# Reshaping a minibinder against AtoC

Our target was the acetoacetate metabolism regulatory protein AtoC, from Euryarchaeota.

Target sequence, possibly a single domain: MVKVLIAEDYLELLDFYKISLGYELLLAKDGDEALEMYIKHKPDIVLMDLKLPKKDGIEVTKEILKIDPDARIVAITAYGYLGPKALEVGAKDVIRKPFKISELNDLISKYAKKQN

Starting binder: NPLTPGEKRRIAERIAPLAERFVDRRVRRGEPLDGMELTLETFFAFVREMAREGVRFSPQQAAVVWDLAYDAVQAELARVAQ

The predicted pose of the binder on its target:
Amino acid sequence: MVKVLIAEDYLELLDFYKISLGYELLLAKDGDEALEMYIKHKPDIVLMDLKLPKKDGIEVTKEILKIDPDARIVAITAYGYLGPKALEVGAKDVIRKPFKISELNDLISKYAKKQN
Amino acid sequence: NPLTPGEKRRIAERIAPLAERFVDRRVRRGEPLDGMELTLETFFAFVREMAREGVRFSPQQAAVVWDLAYDAVQAELARVAQ
């Protein structure tokens, strides 16, 4: 089963992901937690909100990729200007809020680490 | 438990007037169209309204219902912009 780390500080949205996505989910509420969970669990993909408390999502993306250059990170943001910055530091793609859950599932399918 | 096409149509038909009211209210308050978006708060308000009228779905069907609501709001924004 694909293991997905979601870094998001809006708890209602985290709860929505929990009921609406059919993957094994790791939920992080801030940048420090996201980095810790990446190191500990090595998820197949990260959905990274770029506006996180403690460490911002761009900084966490850089740190994860420094530790694991094969990391698959898709940036999530309400702020269009942050998308290019995320791509510049190595995110695979960007999705703008609000989005359809079907669009998110498509990105997970496209970028998650694959077996076979 | 995926929604059948008939169930999707029934839910979409109920969502359409909710999306119209949401957009109309914000337009009447002078909010610009390009900043309007479906939020989780609004989505759950739609869900509560549908439940009051006997239209219910399981938590496992929430993603599809969200996508239907998203499409309804986008369709209404497009209509109003013409």
């Amino acid at each position: 089963m694909v293991k997905v780390l979601i870094a998001e500080d809006y708890l209602e949205l985290l709860d929505f992901y929990k009921i609406s996505l059919g993957y094994e989910l790791l939920l992080a509420k801030d940048g420090d937690e996201a980095l810790e969970m990446y190191i500990k669990h090595k998820p197949d993909i990260v959905l990274m909100d770029l506006k996180l408390p403690k460490k911002d999502g761009i900084e966490v993306t850089k740190e994860i990729l420094k530790i694991d250059p094969d990391a698959r990170i898709v940036a999530i943001t309400a702020y269009g200007y942050l998308g290019p910055k995320a791509l510049e530091v190595g995110a695979k793609d960007v999705i703008r809020k609000p989005f359809k859950i079907s669009e998110l599932n498509d990105l997970i399918s496209k970028y998650a680490k694959k077996q076979n | 438990n995926p929604l059948t096409p008939g169930e999707k149509r029934r839910i979409a038909e109920r969502i359409a007037p909710l999306a119209e009211r949401f957009v109309d209210r914000r337009v009447r308050r002078g909010e610009p169209l390009d900043g309007m978006e479906l939020t989780l708060e609004t989505f759950f308000a739609f869900v509560r309204e549908m439940a009051r009228e006997g239209v219910r779905f399981s938590p496992q069907q929430a993603a599809v219902v969200w996508d239907l609501a998203y499409d309804a709001v986008q369709a209404e924004l497009a209509r109003v912009a013409q």

Nothing was measured in a lab: every structure and outcome here was a computer prediction.

## 1. Positions 40, 59 and 63

We began with histidine in place of the binder's Leu40, aspartate in place of Pro59 and glycine in place of Ala63. Leu40, on helix 2, lay against target Glu12, Leu13 and Phe16. On helix 3, Pro59 grazed target Ile19, and Ala63 met target Ser20 and Ile101.

Predicted binding paralleled that of the start, which remained the working design. The binder shifted, bringing His40 to target Tyr10 and Lys97 and Asp59 to target Ile19, while Gly63 made little contact. Such a tie could have hidden opposing effects.

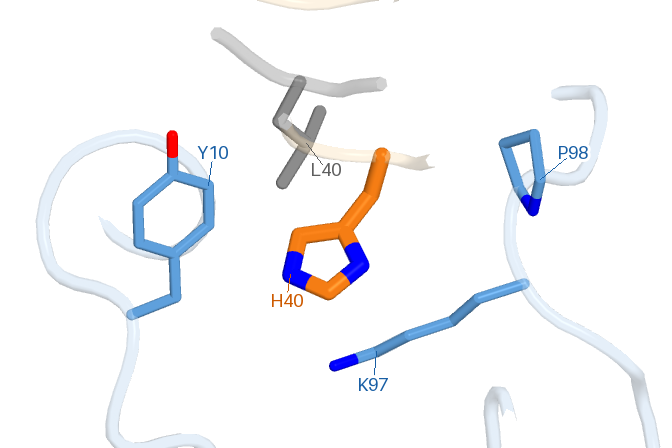
Histidine (orange) in place of Leu40 (gray) near target Tyr10, Lys97 and Pro98 (blue), with the old binder overlaid on the new pose. These views use one predicted model apiece and draw its polar contacts as dashes; a bond that most other predictions lack is treated as absent in the text.

## 2. Position 66

Next came aspartate in place of Trp66, on binder helix 3. The tryptophan rested on target Phe16 and Ile101 and hydrogen-bonded to the backbone of target Phe99.

With this replacement, recognition was predicted to deteriorate sharply. No reliable binding arrangement emerged, probably because a small, charged group could not cover that greasy patch.

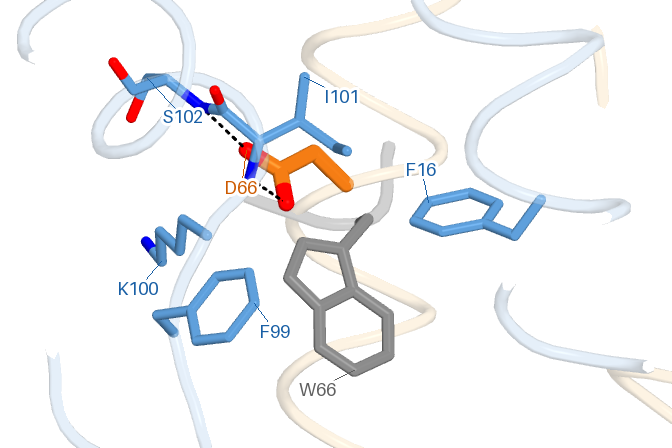
Aspartate in place of Trp66, near target Phe16, Phe99 and Ile101.

## 3. Position 67

This round put proline in place of Asp67, which touched target Lys100 and hydrogen-bonded to target Ile101 and Ser102.

When it was applied, computed binding went far down. The binder could not be placed with confidence. Proline likely both removed the hydrogen bonds and strained helix 3.

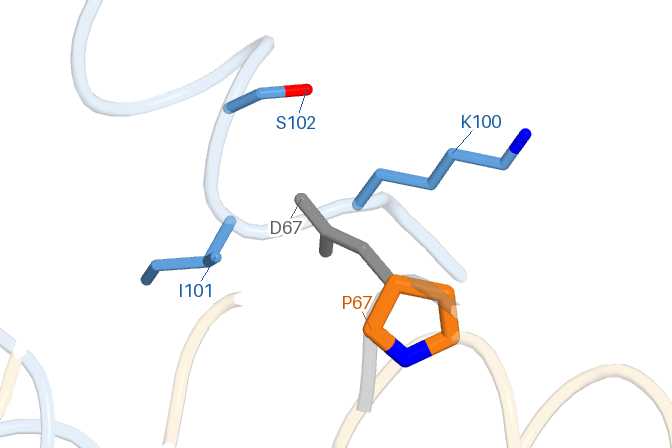
Proline in place of Asp67, near target Lys100, Ile101 and Ser102.

## 4. Position 63

We then looked at glycine in place of Ala63 alone, removing the methyl group that met target Ser20 and Ile101.

The predicted call was greatly enhanced binding, and this became the working design. Gly63 only brushed those residues, but binder Ala62 reached target Ser20, Leu40 reached target Tyr10, and Trp66 reached target Lys100. Losing the methyl may have let the helices settle better, a benefit apparently cancelled by the other replacements in round 1.

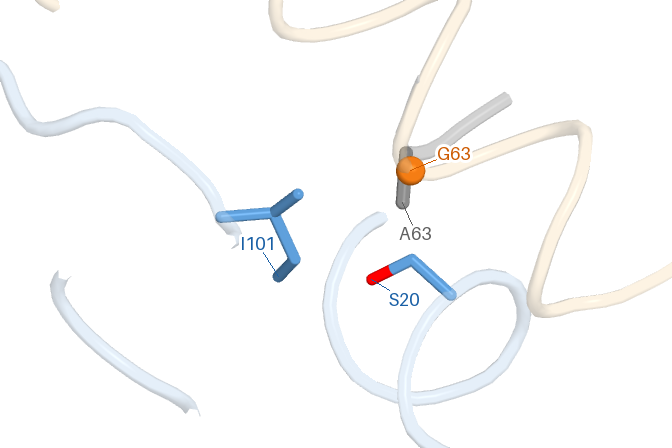
Glycine in place of Ala63, near target Ser20 and Ile101.

## 5. Positions 35, 59 and 66

Here we had valine in place of Gly35, asparagine in place of Pro59 and methionine in place of Trp66. Gly35, on helix 2, grazed target Pro98; Pro59 met target Ser20; Trp66 spanned target Phe16 and Phe99 through Ile101.

The variant's modelled binding substantially underperformed the working design's. Val35 and Asn59 added contacts, but Met66 kept only target Phe16. Losing the tryptophan ring was a plausible cause, though not isolated here.

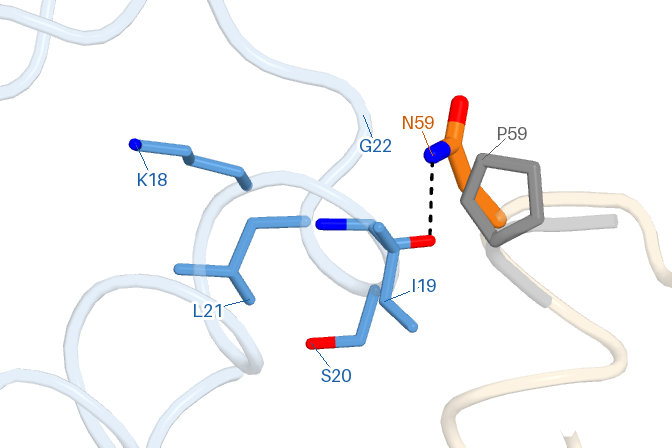
Asparagine in place of Pro59, near target Ile19 through Gly22.

## 6. Positions 35, 44 and 59

Proline went in place of Gly35, and arginine in place of both Phe44 and Pro59. Phe44, on helix 2, had leaned on target Glu12, Asp15 and Phe16.

Recognition was expected to deteriorate greatly. Pro35 met target Pro98 and Arg59 hydrogen-bonded to the backbone of target Leu21, but Arg44 retained only target Glu12. Despite the nearby acids, aromatic packing may have mattered more than charge.

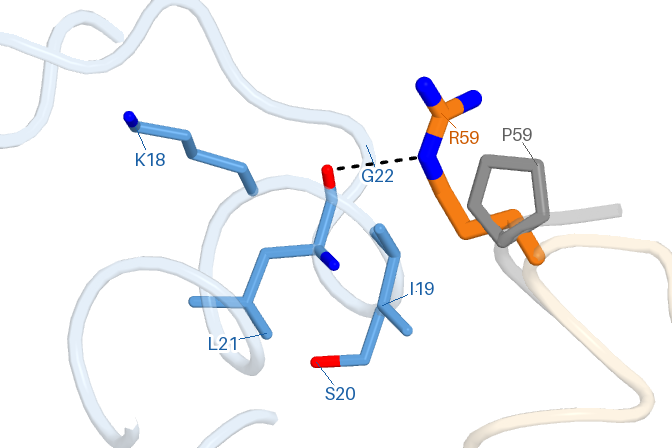
Arginine in place of Pro59, near target Ser20, Leu21 and Gly22.

## 7. Positions 37, 59 and 67

This round combined tyrosine in place of Glu37, leucine in place of Pro59 and phenylalanine in place of Asp67. Glu37 skimmed target Tyr10, Pro59 met target Ser20, and Asp67 hydrogen-bonded to the backbone of target Ile101.

Predicted binding went down steeply, leaving no dependable pose. As in round 3, losing the aspartate's hydrogen bond was a reasonable suspect.

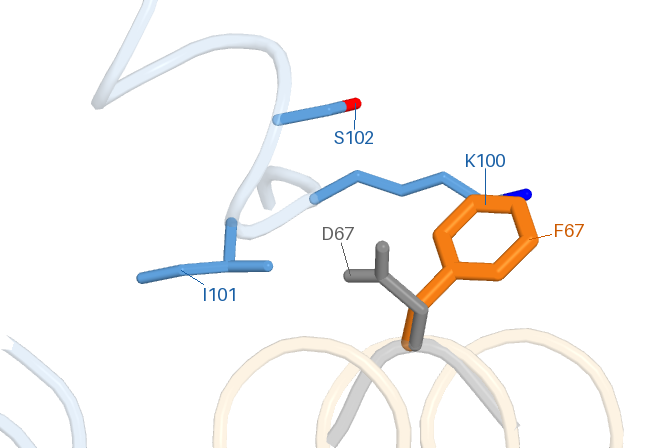
Phenylalanine in place of Asp67, overlaid on the earlier pose near target Lys100 through Ser102.

## 8. Arginine at position 40

We looked next at arginine in place of Leu40, which now sat against target Tyr10, Glu12 and Leu13.

The prediction was greatly reduced binding, with no trustworthy pose. Target Glu12 might have seemed an inviting partner, but its neighbours probably preferred a compact hydrocarbon.

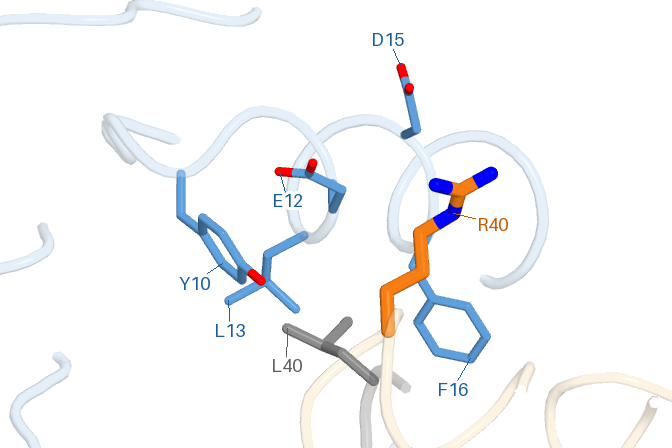
Arginine in place of Leu40, near target Tyr10, Glu12 and Leu13.

## 9. Lysine at position 40

What about lysine in place of Leu40, facing those same target residues?

This variant fell far short of the working design in predicted binding. Its placement was uncertain too, suggesting that long, positive side chains suited this patch poorly.

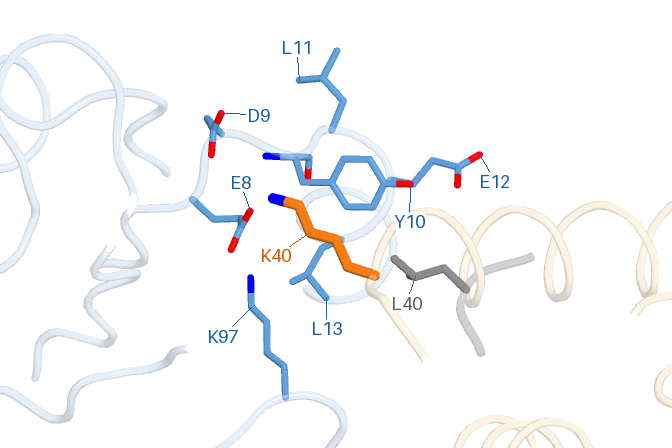
Lysine in place of Leu40, overlaid on the earlier pose near target Tyr10, Glu12 and Leu13.

## 10. Isoleucine at position 40

Then came isoleucine in place of Leu40, again opposite target Tyr10, Glu12 and Leu13.

Recognition was predicted to continue essentially unaltered, so leucine stayed. Isoleucine kept those partners, presumably because it offered similar size and greasiness.

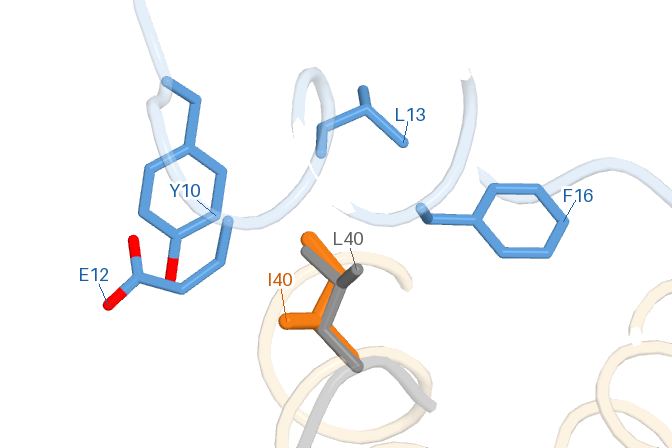
Isoleucine in place of Leu40, near target Tyr10, Glu12 and Leu13.

## 11. Positions 36, 58 and 66

Tyrosine went in place of both Met36 and Ser58, and methionine in place of Trp66. Met36, on helix 2, touched target Leu13 and Lys97 through Phe99. Ser58, in a binder loop, had no steady partner, while Trp66 covered target Phe16.

Computed binding went far down, and no convincing complex formed. Crowding at position 36 was possible, but so was the loss of tryptophan, shared with round 5.

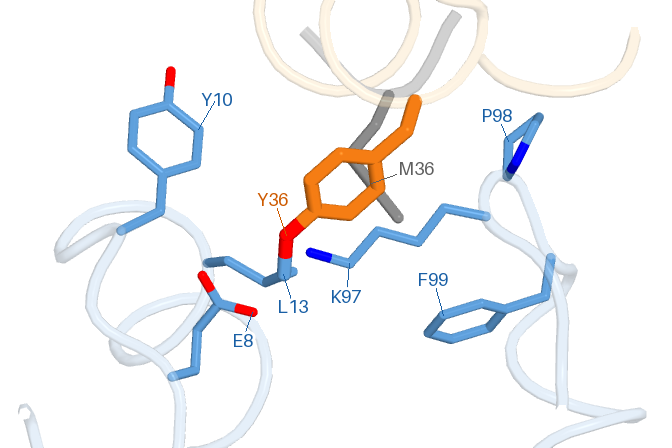
Tyrosine in place of Met36, near target Leu13 and Lys97 through Phe99.

## 12. Positions 43, 62 and 71

We turned to glycine in place of Phe43, phenylalanine in place of Ala62 and glycine in place of Asp71. Phe43 lay on target Phe16 and Ile19, Ala62 met target Ser20, and Asp71 formed a salt bridge with target Lys100.

The predicted call was much weaker binding. Phe62 added target Ile19, but neither glycine held a contact. The lost ring, the lost salt bridge or looser helices could each have contributed.

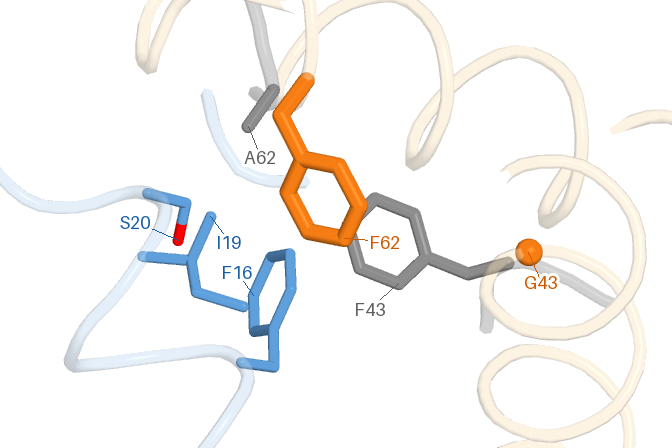
Phenylalanine in place of Ala62 and glycine in place of Phe43, near target Phe16, Ile19 and Ser20.

## 13. Positions 35, 37 and 39

Binder helix 2 received glutamate in place of Gly35, lysine in place of Glu37 and methionine in place of Thr39. Gly35 and Thr39 had grazed target Pro98, and Glu37 target Tyr10.

Modelled binding roughly matched that of the working design, which stayed. Glu35 and Lys37 made fuller contact with the same partners, while Met39 remained marginal. Extra contact at this edge apparently added little.

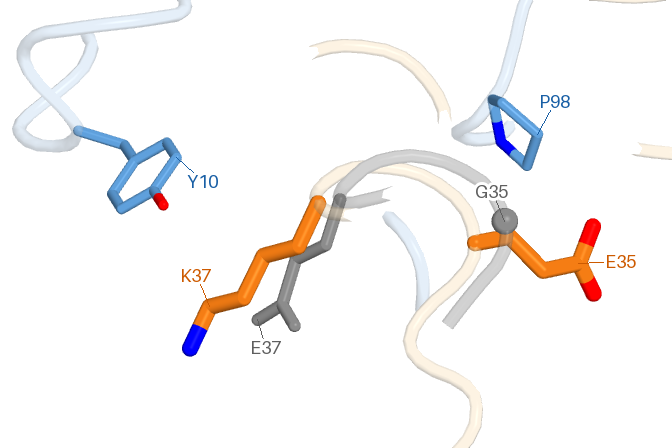
Lysine in place of Glu37 and glutamate in place of Gly35, near target Tyr10 and Pro98.

## 14. Tryptophan at position 44

Next was tryptophan in place of Phe44, the ring against target Glu12, Asp15 and Phe16.

Recognition was predicted to improve, and the replacement was carried forward. Trp44 kept those partners, reached target Ile19 and hydrogen-bonded to the backbone of target Glu12. Its larger ring and NH donor likely explained the gain.

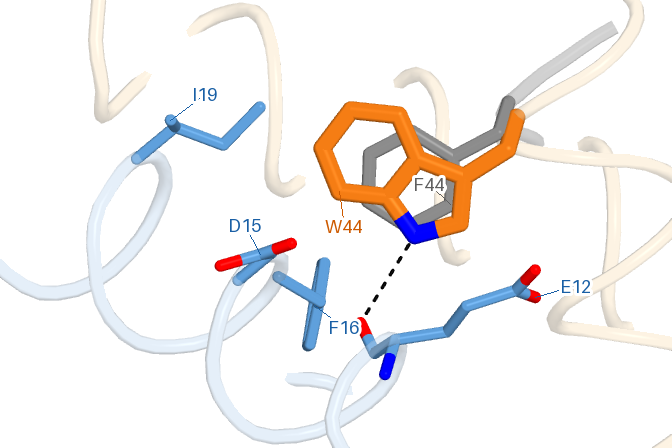
Tryptophan in place of Phe44, near target Glu12, Asp15, Phe16 and Ile19.

## 15. Position 62

This round put asparagine in place of Ala62, on helix 3, which now touched target Ile19 and Ser20.

Predicted binding went down sharply. The binder shifted, Asn62 kept only target Ile19, and binder Met36 lost target Leu13, Lys97 and Pro98. In these surroundings, the larger polar group may have disturbed the fit.

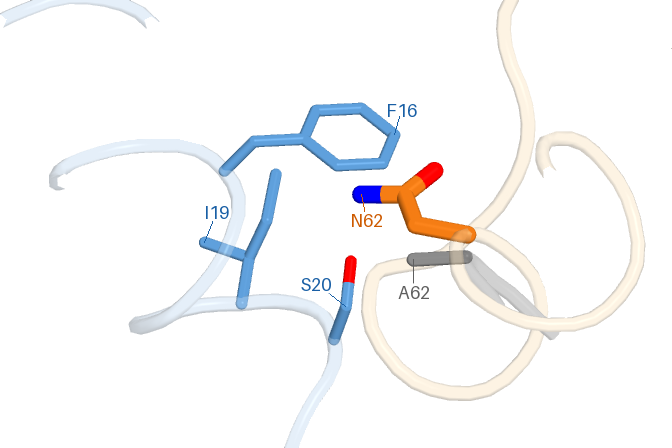
Asparagine in place of Ala62, near target Phe16, Ile19 and Ser20.

## 16. Positions 39, 59 and 62

We looked again at asparagine in place of Ala62, now with leucine in place of both Thr39 and Pro59. Thr39 skimmed target Pro98, and the other two shared target Ser20.

The predicted call was enhanced binding, and all three entered the working design. Leu59 and Asn62 both lay against target Ile19 and Ser20, with Asn62 hydrogen-bonding to that isoleucine's backbone. Leu39 made only light contact. One or both leucines may have helped seat the asparagine, but no single replacement could claim the credit.

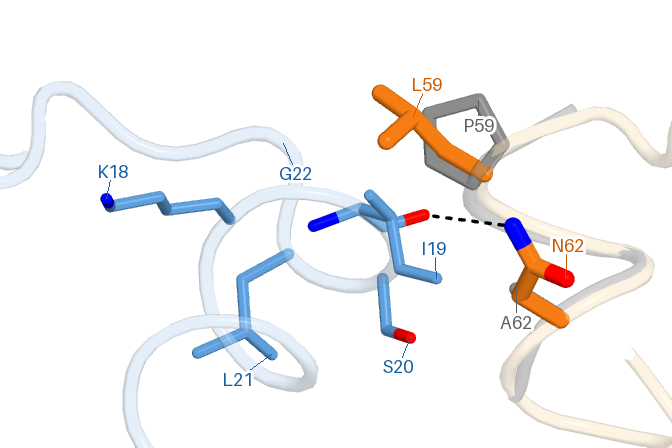
Leucine in place of Pro59 and asparagine in place of Ala62, near target Ile19 and Ser20.

## 17. Phenylalanine at position 44

Then came phenylalanine in place of Trp44, which touched target Glu12, Asp15, Phe16 and Ile19.

Predicted binding paralleled the working design's, so tryptophan stayed. Phe44 lost the hydrogen bond and target Ile19, while binder Met36 regained target Leu13. The contacts did not clearly explain why tryptophan's earlier advantage had faded.

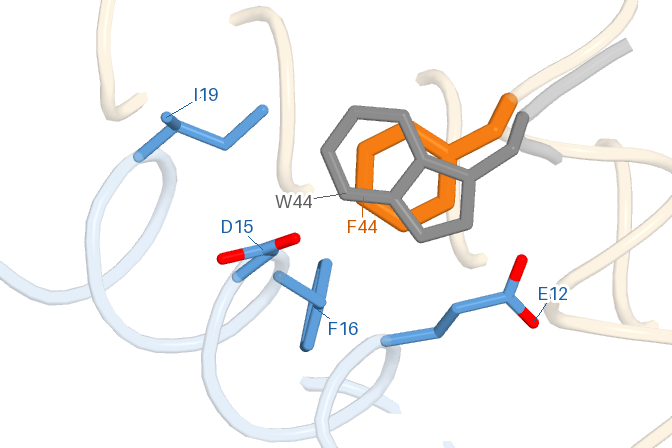
Phenylalanine in place of Trp44, near target Glu12, Asp15, Phe16 and Ile19.

## 18. Positions 36, 66 and 67

Valine went in place of both Met36 and Trp66, and methionine in place of Asp67. Together, the old residues held the target loop and adjoining helix from Lys97 to Ile101.

Recognition was expected to deteriorate severely, and no reliable pose emerged. Reduced packing and lost hydrogen bonds to the target backbone were likely reasons, though inseparable here.

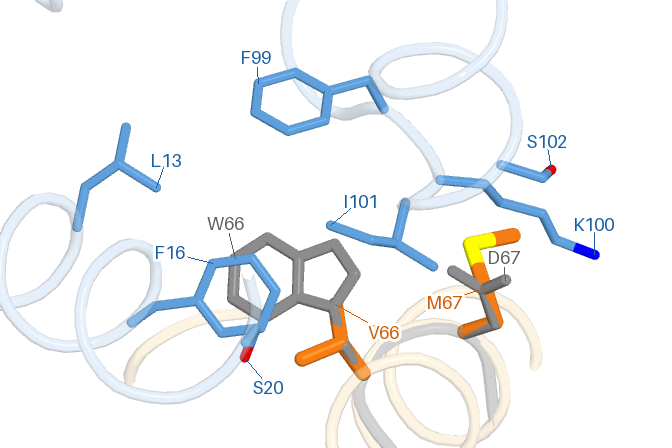
Valine in place of Trp66 and methionine in place of Asp67, overlaid on the earlier pose near target Phe16 and Phe99 through Ile101.

## What the predictions favored

The best design came from round 16, with predicted binding far above the start's. It carried Leu39, Trp44, Leu59, Asn62 and Gly63.

Its sequence: NPLTPGEKRRIAERIAPLAERFVDRRVRRGEPLDGMELLLETFWAFVREMAREGVRFSLQQNGVVWDLAYDAVQAELARVAQ

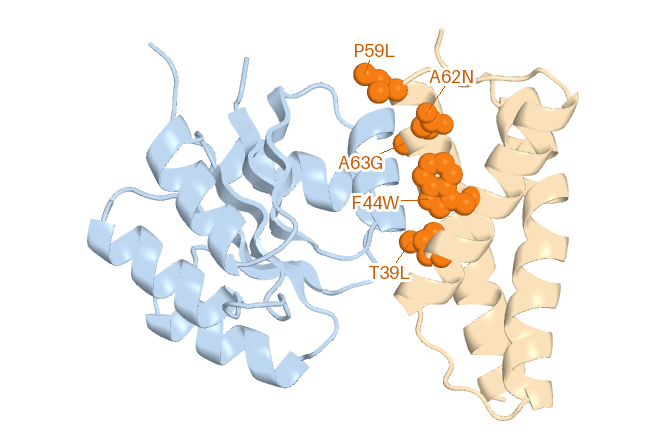
The final complex, with the target pale blue, the binder pale orange and side chains differing from the start as orange spheres.

So what did this target want? On binder helix 3, the predictions favored Trp66, covering target Phe16 and hydrogen-bonding to the backbone of target Phe99, and Asp67, bonding to the backbone of target Ile101. Binder Tyr70 and Asp71 engaged target Lys100, though neither was tested alone. Glycine was preferred to alanine at 63, and asparagine at 62 was favored only alongside leucines at 39 and 59.

On binder helix 2, they favored leucine or isoleucine at 40 and an aromatic ring at 44, with Met36 and Phe43 supplying further packing. They argued against arginine or lysine at 40, and against giving up Trp66 or Asp67, even for new contacts around the rim.